Designing a nanobody against a Collimonas LprI family protein

The target is a protein of the LprI lysozyme inhibitor family from Collimonas sp. Its modelled binding site is almost entirely helical and mixes aromatic, aliphatic, polar and charged side chains.

Target sequence: MFKVGVAVVIAVLFFHANSFADDGKSFTKQFYICEKKADAVTPEILDCVSQEFTKQDVRLNKAYRDLLSKLPQEKAEELRKVQRAWLGYVQAKCSFLYDGHELSGQEDRVAANYCSIQERAERATDLELLSNRF

Starting nanobody (VHH) sequence: EVQLVESGGGLVQAGGSLRLFCAASGFTVSDNTIAWLRQAPGKRREWVALIDSLGLTAYADSVKDRFTISRDNAKNTVSLQMNSLKPEDTAIYFCARKVAFDYDLWGQGTQVTVSS

Here is the predicted structure of the unmutated complex.
Amino acid sequence: MFKVGVAVVIAVLFFHANSFADDGKSFTKQFYICEKKADAVTPEILDCVSQEFTKQDVRLNKAYRDLLSKLPQEKAEELRKVQRAWLGYVQAKCSFLYDGHELSGQEDRVAANYCSIQERAERATDLELLSNRF
Amino acid sequence: EVQLVESGGGLVQAGGSLRLFCAASGFTVSDNTIAWLRQAPGKRREWVALIDSLGLTAYADSVKDRFTISRDNAKNTVSLQMNSLKPEDTAIYFCARKVAFDYDLWGQGTQVTVSS
């Protein structure tokens, strides 16, 4: 039985996730507190990610709507097209990380979920910065 | 009480069309990402389409240009219009609420059977 291998794989994922956390406060303080408390336990990490996703999705939606409200109709439609393309890209990218390998399925699941919150946080920042120019 | 309920499944000939519905209760579909997934016999469940809280949509390559996901905020429902159906589309279809890259709420599923 390869129970030890699963534990090692989980520890590698947390090390990689911590590298993202060290790149200048991409997520809320509550997320990092939650992640530390989870202590490499995959279901608890995924719960932390779920909570952070909700916050980053609300943030992204607000940034998008605020920017749309500042744009003339033609530019607003262009932004809608860009955002649709962005959503398709994120779905494809994060799905690529969730490849469903039998021995590393939990690792892939964590990576894909982390991908989802990272992409949303970065996009929200982009839209917030653009909104400030109008 | 939070739930999703699918309806509209059935038997249809290849080349035909079918429309599935997903009714939500206990939460608002327009505040969430709702996805359709399907599972054919002996195969893993696969993602089909999604509509996010902004109304933006994305599709799996296998159904792109044949299937359309849409949302009715007044009825609190999401639907999947399936055109040009193929026997390969035969599956149990589920709607689910997506949070990040996980699904935290599932409907019971509705059977779609496409005969040649």

The structures here are predictions, and every binding outcome is computed from them rather than measured. Numbering runs sequentially along each chain, not by an antibody scheme. Every change is in the binder, and each design is built on and compared with the parent sequence, meaning the best one so far.

Problem. In CDR3, D102 forms a salt bridge with target R109 and a hydrogen bond with target N113. Is the D102→G design predicted to bind more strongly?

Solution. No, it is predicted to bind more weakly, and no reliable complex emerges. Glycine has no side chain, so losing the carboxylate's interactions is the likely cost.

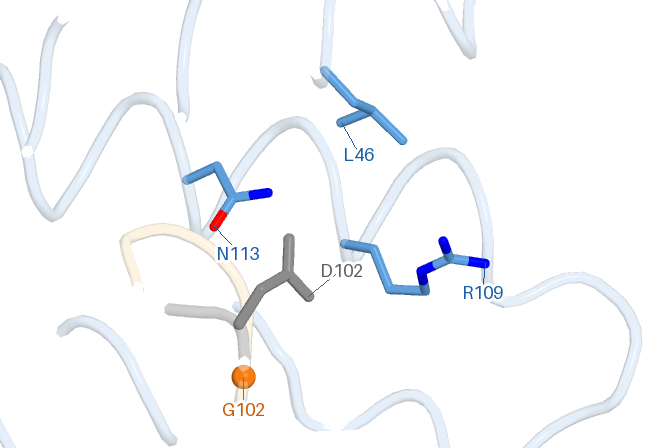
D102→G, with the old side chain in gray, the new residue in orange, and target L46, R109 and N113 in blue. Here and below, any dashes link polar atoms that lie close in one sampled model; a bond that most other predictions lack is treated as absent in the text.

Problem. In CDR2, L54 rests against target N61 and Y64. Would L54→I hurt how the binder sticks?

Solution. No, it is actually predicted to help. I54 keeps both partners, while binder L56 loses contact with target R84. Isoleucine branches closer to the backbone and may fit this surface better, though the contacts do not explain the gain. The change joins the parent sequence.

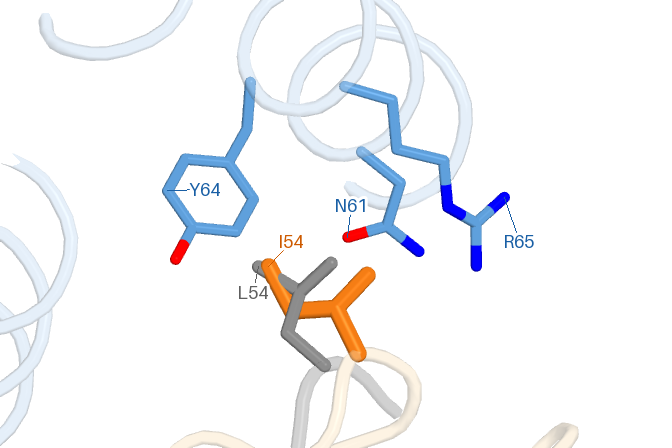
L54→I beside target N61, Y64 and R65.

Problem. L56, also in CDR2, lies against target Q83. Is predicted binding worse or better with L56→T?

Solution. Far worse, with no dependable placement on the target. Threonine is shorter and more polar, and may give up leucine's packing without reaching a new partner.

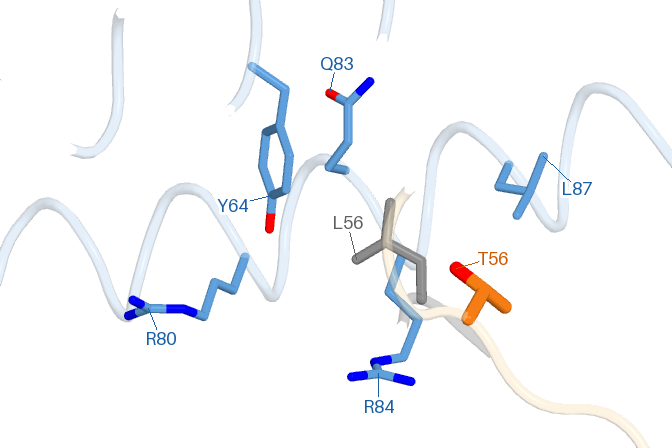
L56→T near target Y64, Q83, R84 and L87.

Problem. In CDR3, V99 touches target S50, and D102 pairs with target R109. Is V99→L + D102→F expected to keep, gain or lose binding?

Solution. It is expected to lose a great deal, and the bound arrangement is uncertain. Removing the acid probably contributes, as with glycine, but the effect of the larger residue at 99 cannot be separated out.

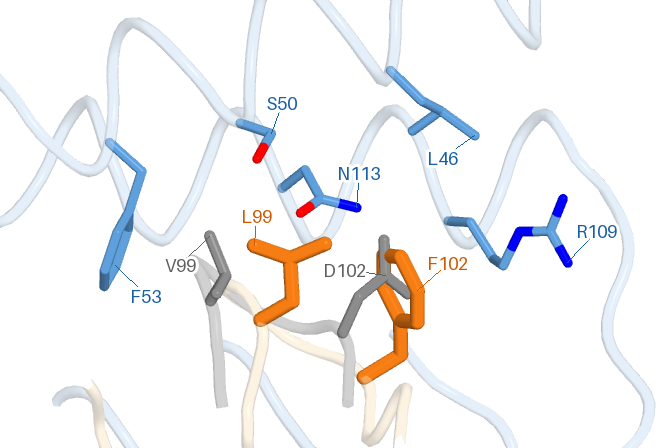
V99→L + D102→F with target S50, F53, R109 and N113.

Problem. F101 in CDR3 sits among target Q91, C94, S95, Y98, A112 and N113, and its backbone hydrogen-bonds to that N113. Is F101→D predicted to bind more strongly?

Solution. No, modelled binding is weaker, and the complex is poorly defined. Aspartate would plausibly bury a charge with no positive partner among these residues.

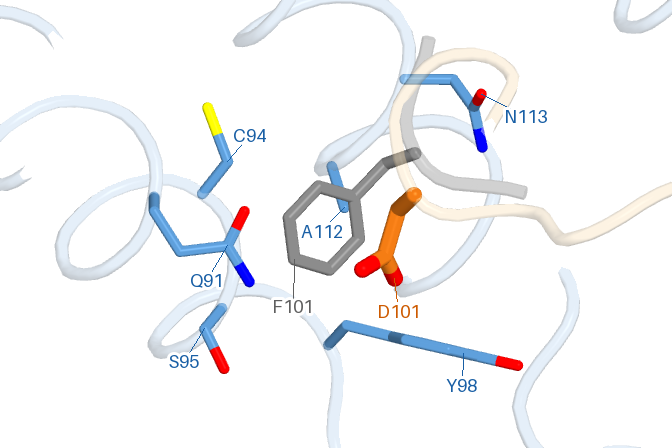
F101→D laid onto the parent's pose, with target Q91, Y98, A112 and N113.

Problem. Would L56→R, replacing the CDR2 leucine that touches target Q83, hurt binding?

Solution. Yes, it is predicted to hurt badly. There is no trustworthy structure to inspect, but target R84 is nearby, and repulsion between the two arginines is a reasonable guess.

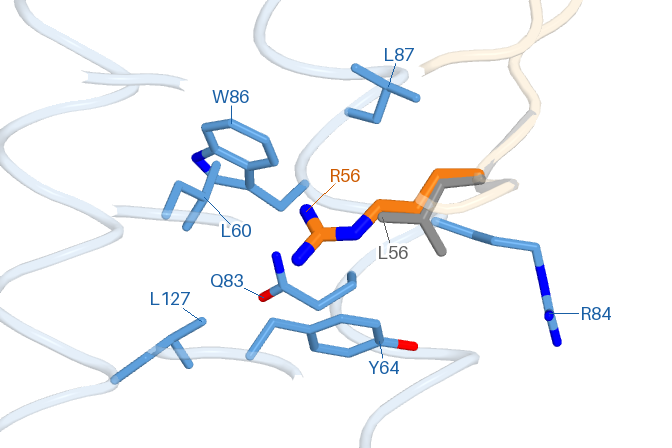
L56→R laid onto the parent's pose, with target Y64, Q83, R84 and L87.

Problem. The ring of F101 spans the target patch around C94, Y98 and A112. Is predicted binding worse or better with F101→V?

Solution. Much worse, and the binder finds no convincing position. Valine cannot cover the ring's surface, and its branching next to the backbone may crowd the site or strain the loop.

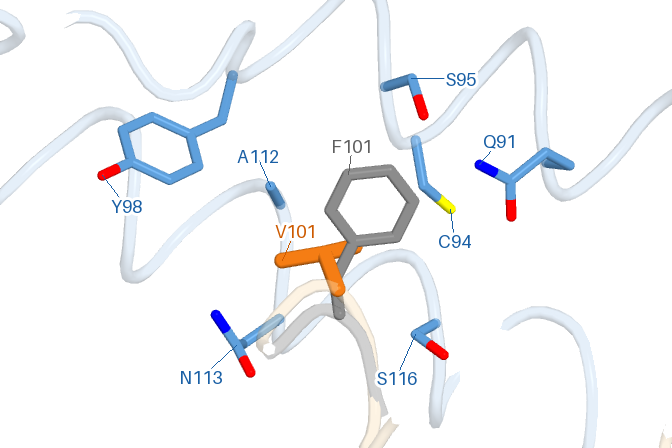
F101→V with target C94, S95, Y98, A112 and N113.

Problem. L50 in CDR2 leans on target L87 and Q91, while F101 covers the patch around target Y98 and A112. Should we expect L50→V + F101→A to keep, gain or lose binding?

Solution. A gain is predicted, and both changes enter the parent sequence. V50 retains target Q91, and A101 retains target A112 and N113, including the backbone hydrogen bond. Binder L56 now touches target Y64, and binder D102 hydrogen-bonds to target Y98. Smaller side chains may let the loops settle more favorably, though neither change can be credited alone.

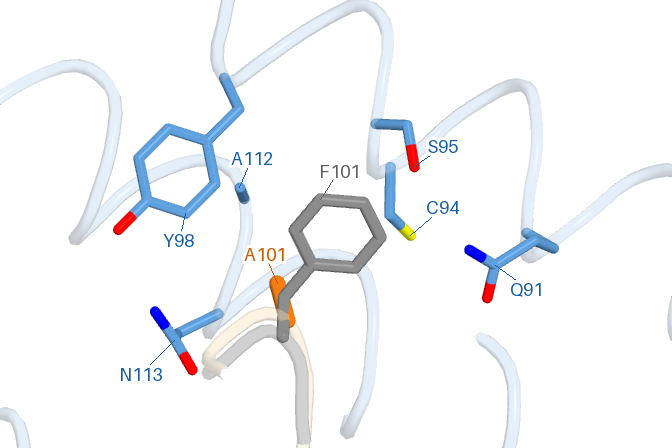
The F101→A change with target S95, Y98, A112 and N113.

Problem. A101 nestles against target A112 and N113, bonding to the latter through its backbone. Is A101→L predicted to bind more strongly?

Solution. No, far more weakly in the prediction, which yields no reliable complex. Leucine's forked side chain may prevent the close approach that alanine allows.

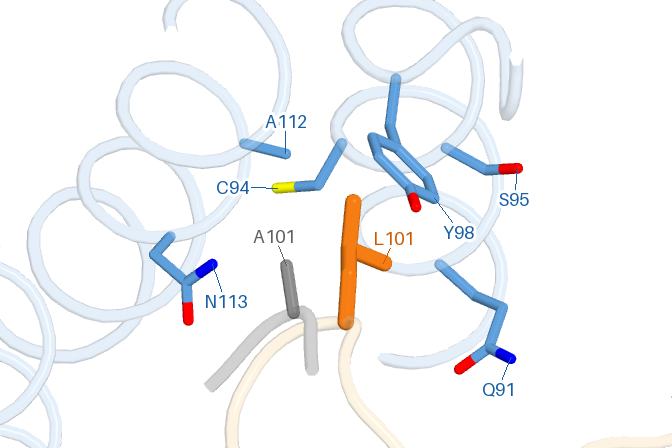
A101→L among target C94, Y98, A112 and N113.

Problem. L56 now contacts target Y64 and Q83. Would L56→E hurt the binder's hold?

Solution. No, it is predicted to help greatly. E56 lies against target Y64 and R84, hydrogen-bonding to the tyrosine and forming a salt bridge with the arginine. Binder I54 also reaches target R65. Length and negative charge together probably matter, since threonine is short and neutral and arginine is positive. E56 is carried forward.

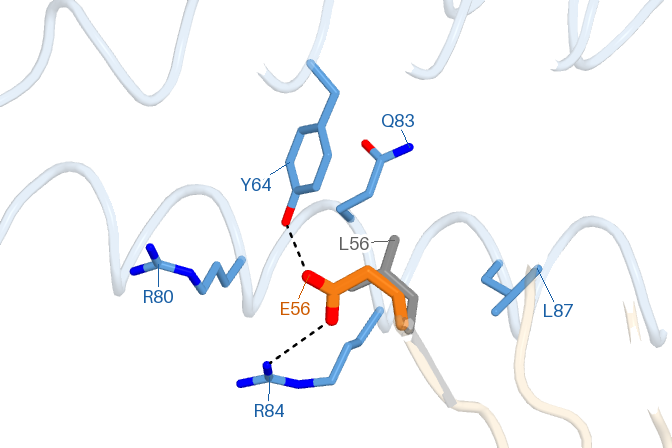
L56→E with target Y64, R80, Q83 and R84.

Problem. K98 in CDR3 hydrogen-bonds to target Q91, and A101 meets target A112 and N113. Is predicted binding worse or better with K98→S + A101→I?

Solution. Far worse. S98 loses the bond and only grazes target F53. I101 adds target C94 and S95 but loses the backbone bond to target N113. Binder A100 gains contact with that N113, while binder I54 leaves target R65 and binder Y103 loses its bond to target Q91. The extra packing seems not to repay the lost hydrogen bonds, though either change could be responsible.

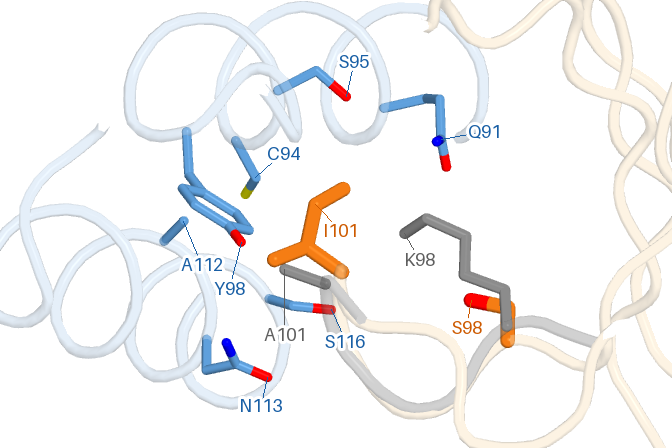
K98→S + A101→I with target Q91, C94, S95 and N113.

Problem. Y103 in CDR3 makes a hydrogen bond to target Q91. Is Y103→W expected to keep, gain or lose binding?

Solution. It is expected to lose binding. W103 merely brushes target Q91, probably because the bulkier ring lacks tyrosine's hydroxyl and cannot reproduce the bond.

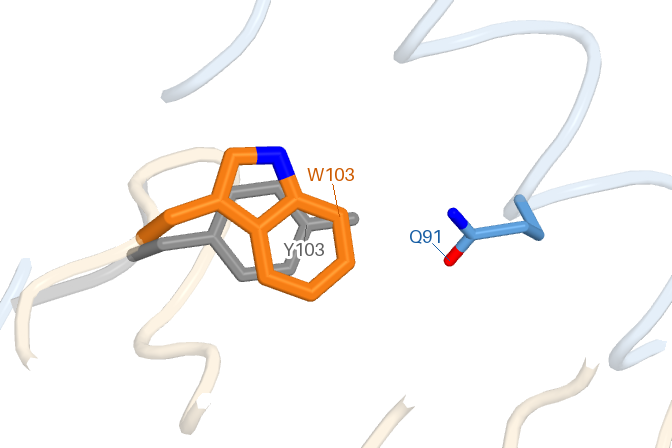
Y103→W next to target Q91.

Problem. A100 in CDR3 sits against target F53. Is A100→Y predicted to bind more strongly?

Solution. No, computed binding is much weaker, with no settled placement. Although two aromatic rings can stack, there may be too little room here for tyrosine.

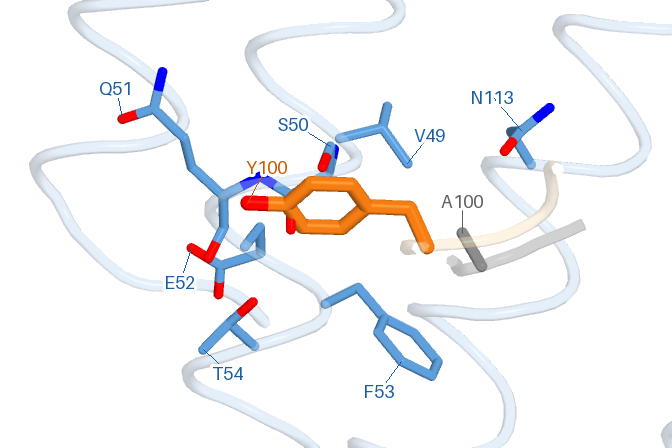
A100→Y laid onto the parent's pose, with target V49, S50, F53 and N113.

Problem. D102 lies against target R109, pairs with its charge and hydrogen-bonds to target N113. Would D102→I hurt binding?

Solution. Yes, it is predicted to hurt severely, leaving the complex uncertain. Isoleucine can make neither polar interaction. Together with the glycine and phenylalanine designs, this suggests that the carboxylate matters.

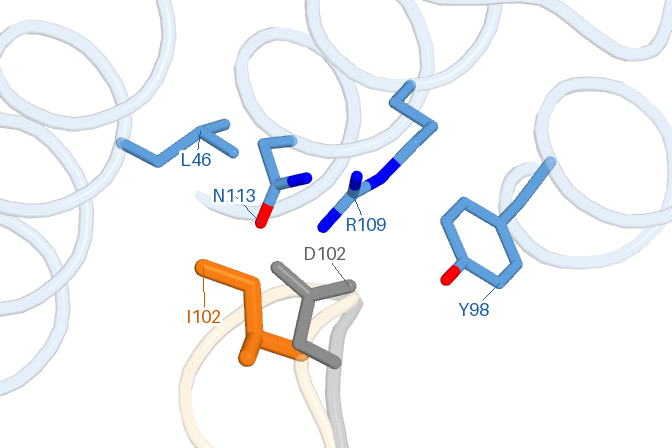
D102→I with target L46, Y98, R109 and N113.

Problem. D52 in CDR2 touches target L87. Is predicted binding worse or better with D52→S?

Solution. Much worse, and no credible bound structure results. The contact with leucine does not explain so large a loss. Aspartate might help shape CDR2 or complement positive charge nearby.

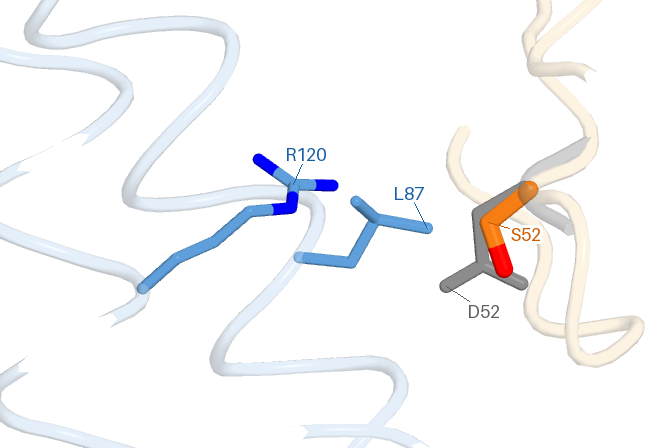
D52→S laid onto the parent's pose, with target L87 and R120.

Problem. T33 in CDR1 has no consistent contact with the target. Should we expect T33→I to keep, gain or lose binding?

Solution. A gain is predicted. I33 reaches target F53, although binder K98 loses its hydrogen bond to target Q91. Nonpolar contact with the aromatic ring probably outweighs that loss. I33 becomes part of the parent sequence.

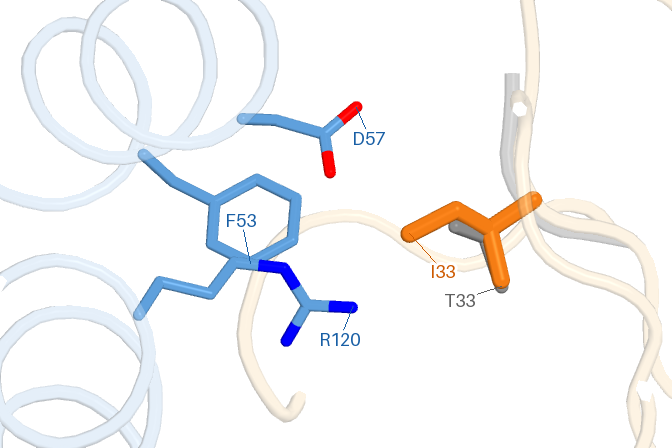
T33→I with target F53, D57 and R120.

Problem. A101 now touches target Y98, A112 and N113, with its backbone still bonded to the asparagine. Is A101→M predicted to bind more strongly?

Solution. No, it is predicted to bind more weakly. M101 keeps those interactions and adds target C94, S95 and S116, while the hydrogen bond to target Q91 passes from binder Y103 to binder K98. Flexible methionine may fit at the price of shifting the loop, but the contacts give no clear explanation.

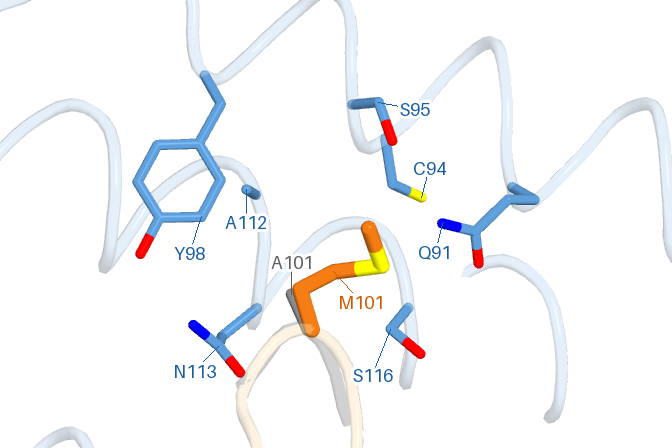
A101→M with target C94, S95, Y98, N113 and S116.

The best design overall carries T33→I + L50→V + L54→I + L56→E + F101→A. It is predicted to bind far better than the starting nanobody, and its interface is modelled with confidence.

Final sequence: EVQLVESGGGLVQAGGSLRLFCAASGFTVSDNIIAWLRQAPGKRREWVAVIDSIGETAYADSVKDRFTISRDNAKNTVSLQMNSLKPEDTAIYFCARKVAADYDLWGQGTQVTVSS

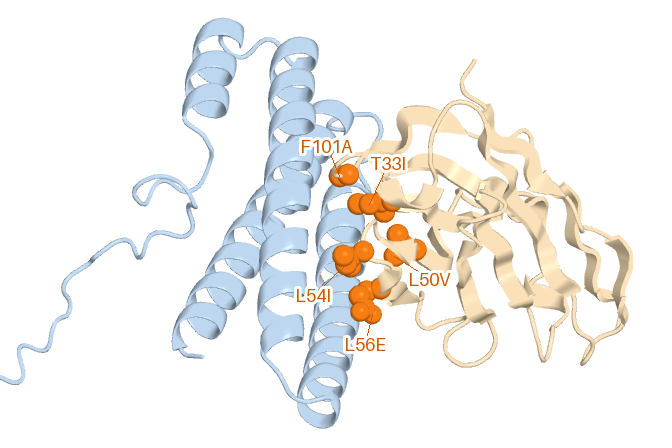
The final complex, with the target in pale blue, the binder in pale orange and the side chains that differ from the start as orange spheres.

The predictions favor a binder that meets this target's arginines with acids: E56 for target R84 and Y64, and D102 for target R109, Y98 and N113. They also favor isoleucine at binder position 33, against target F53, and at 54, against target N61, Y64 and R65. In CDR3 they prefer alanine at 100 and 101, with the backbone of 101 bonded to target N113. Alanine's advantage over phenylalanine there is seen only alongside binder V50, which rests on target L87 and Q91 in the final model.

Binder D52 and Y103 appear worth keeping, the first against target L87 and the second bonded to target Q91. Other modelled contacts go untested, including binder S53 with target D57 and N61, and framework R44 and W47 with target D99 and Q91, respectively.

The predictions disfavor removing the acid at binder position 52 or 102, threonine or arginine at 56, tyrosine at 100 and tryptophan at 103. At 101 they disfavor aspartate, methionine and branched aliphatic side chains, even when these touch more of the target.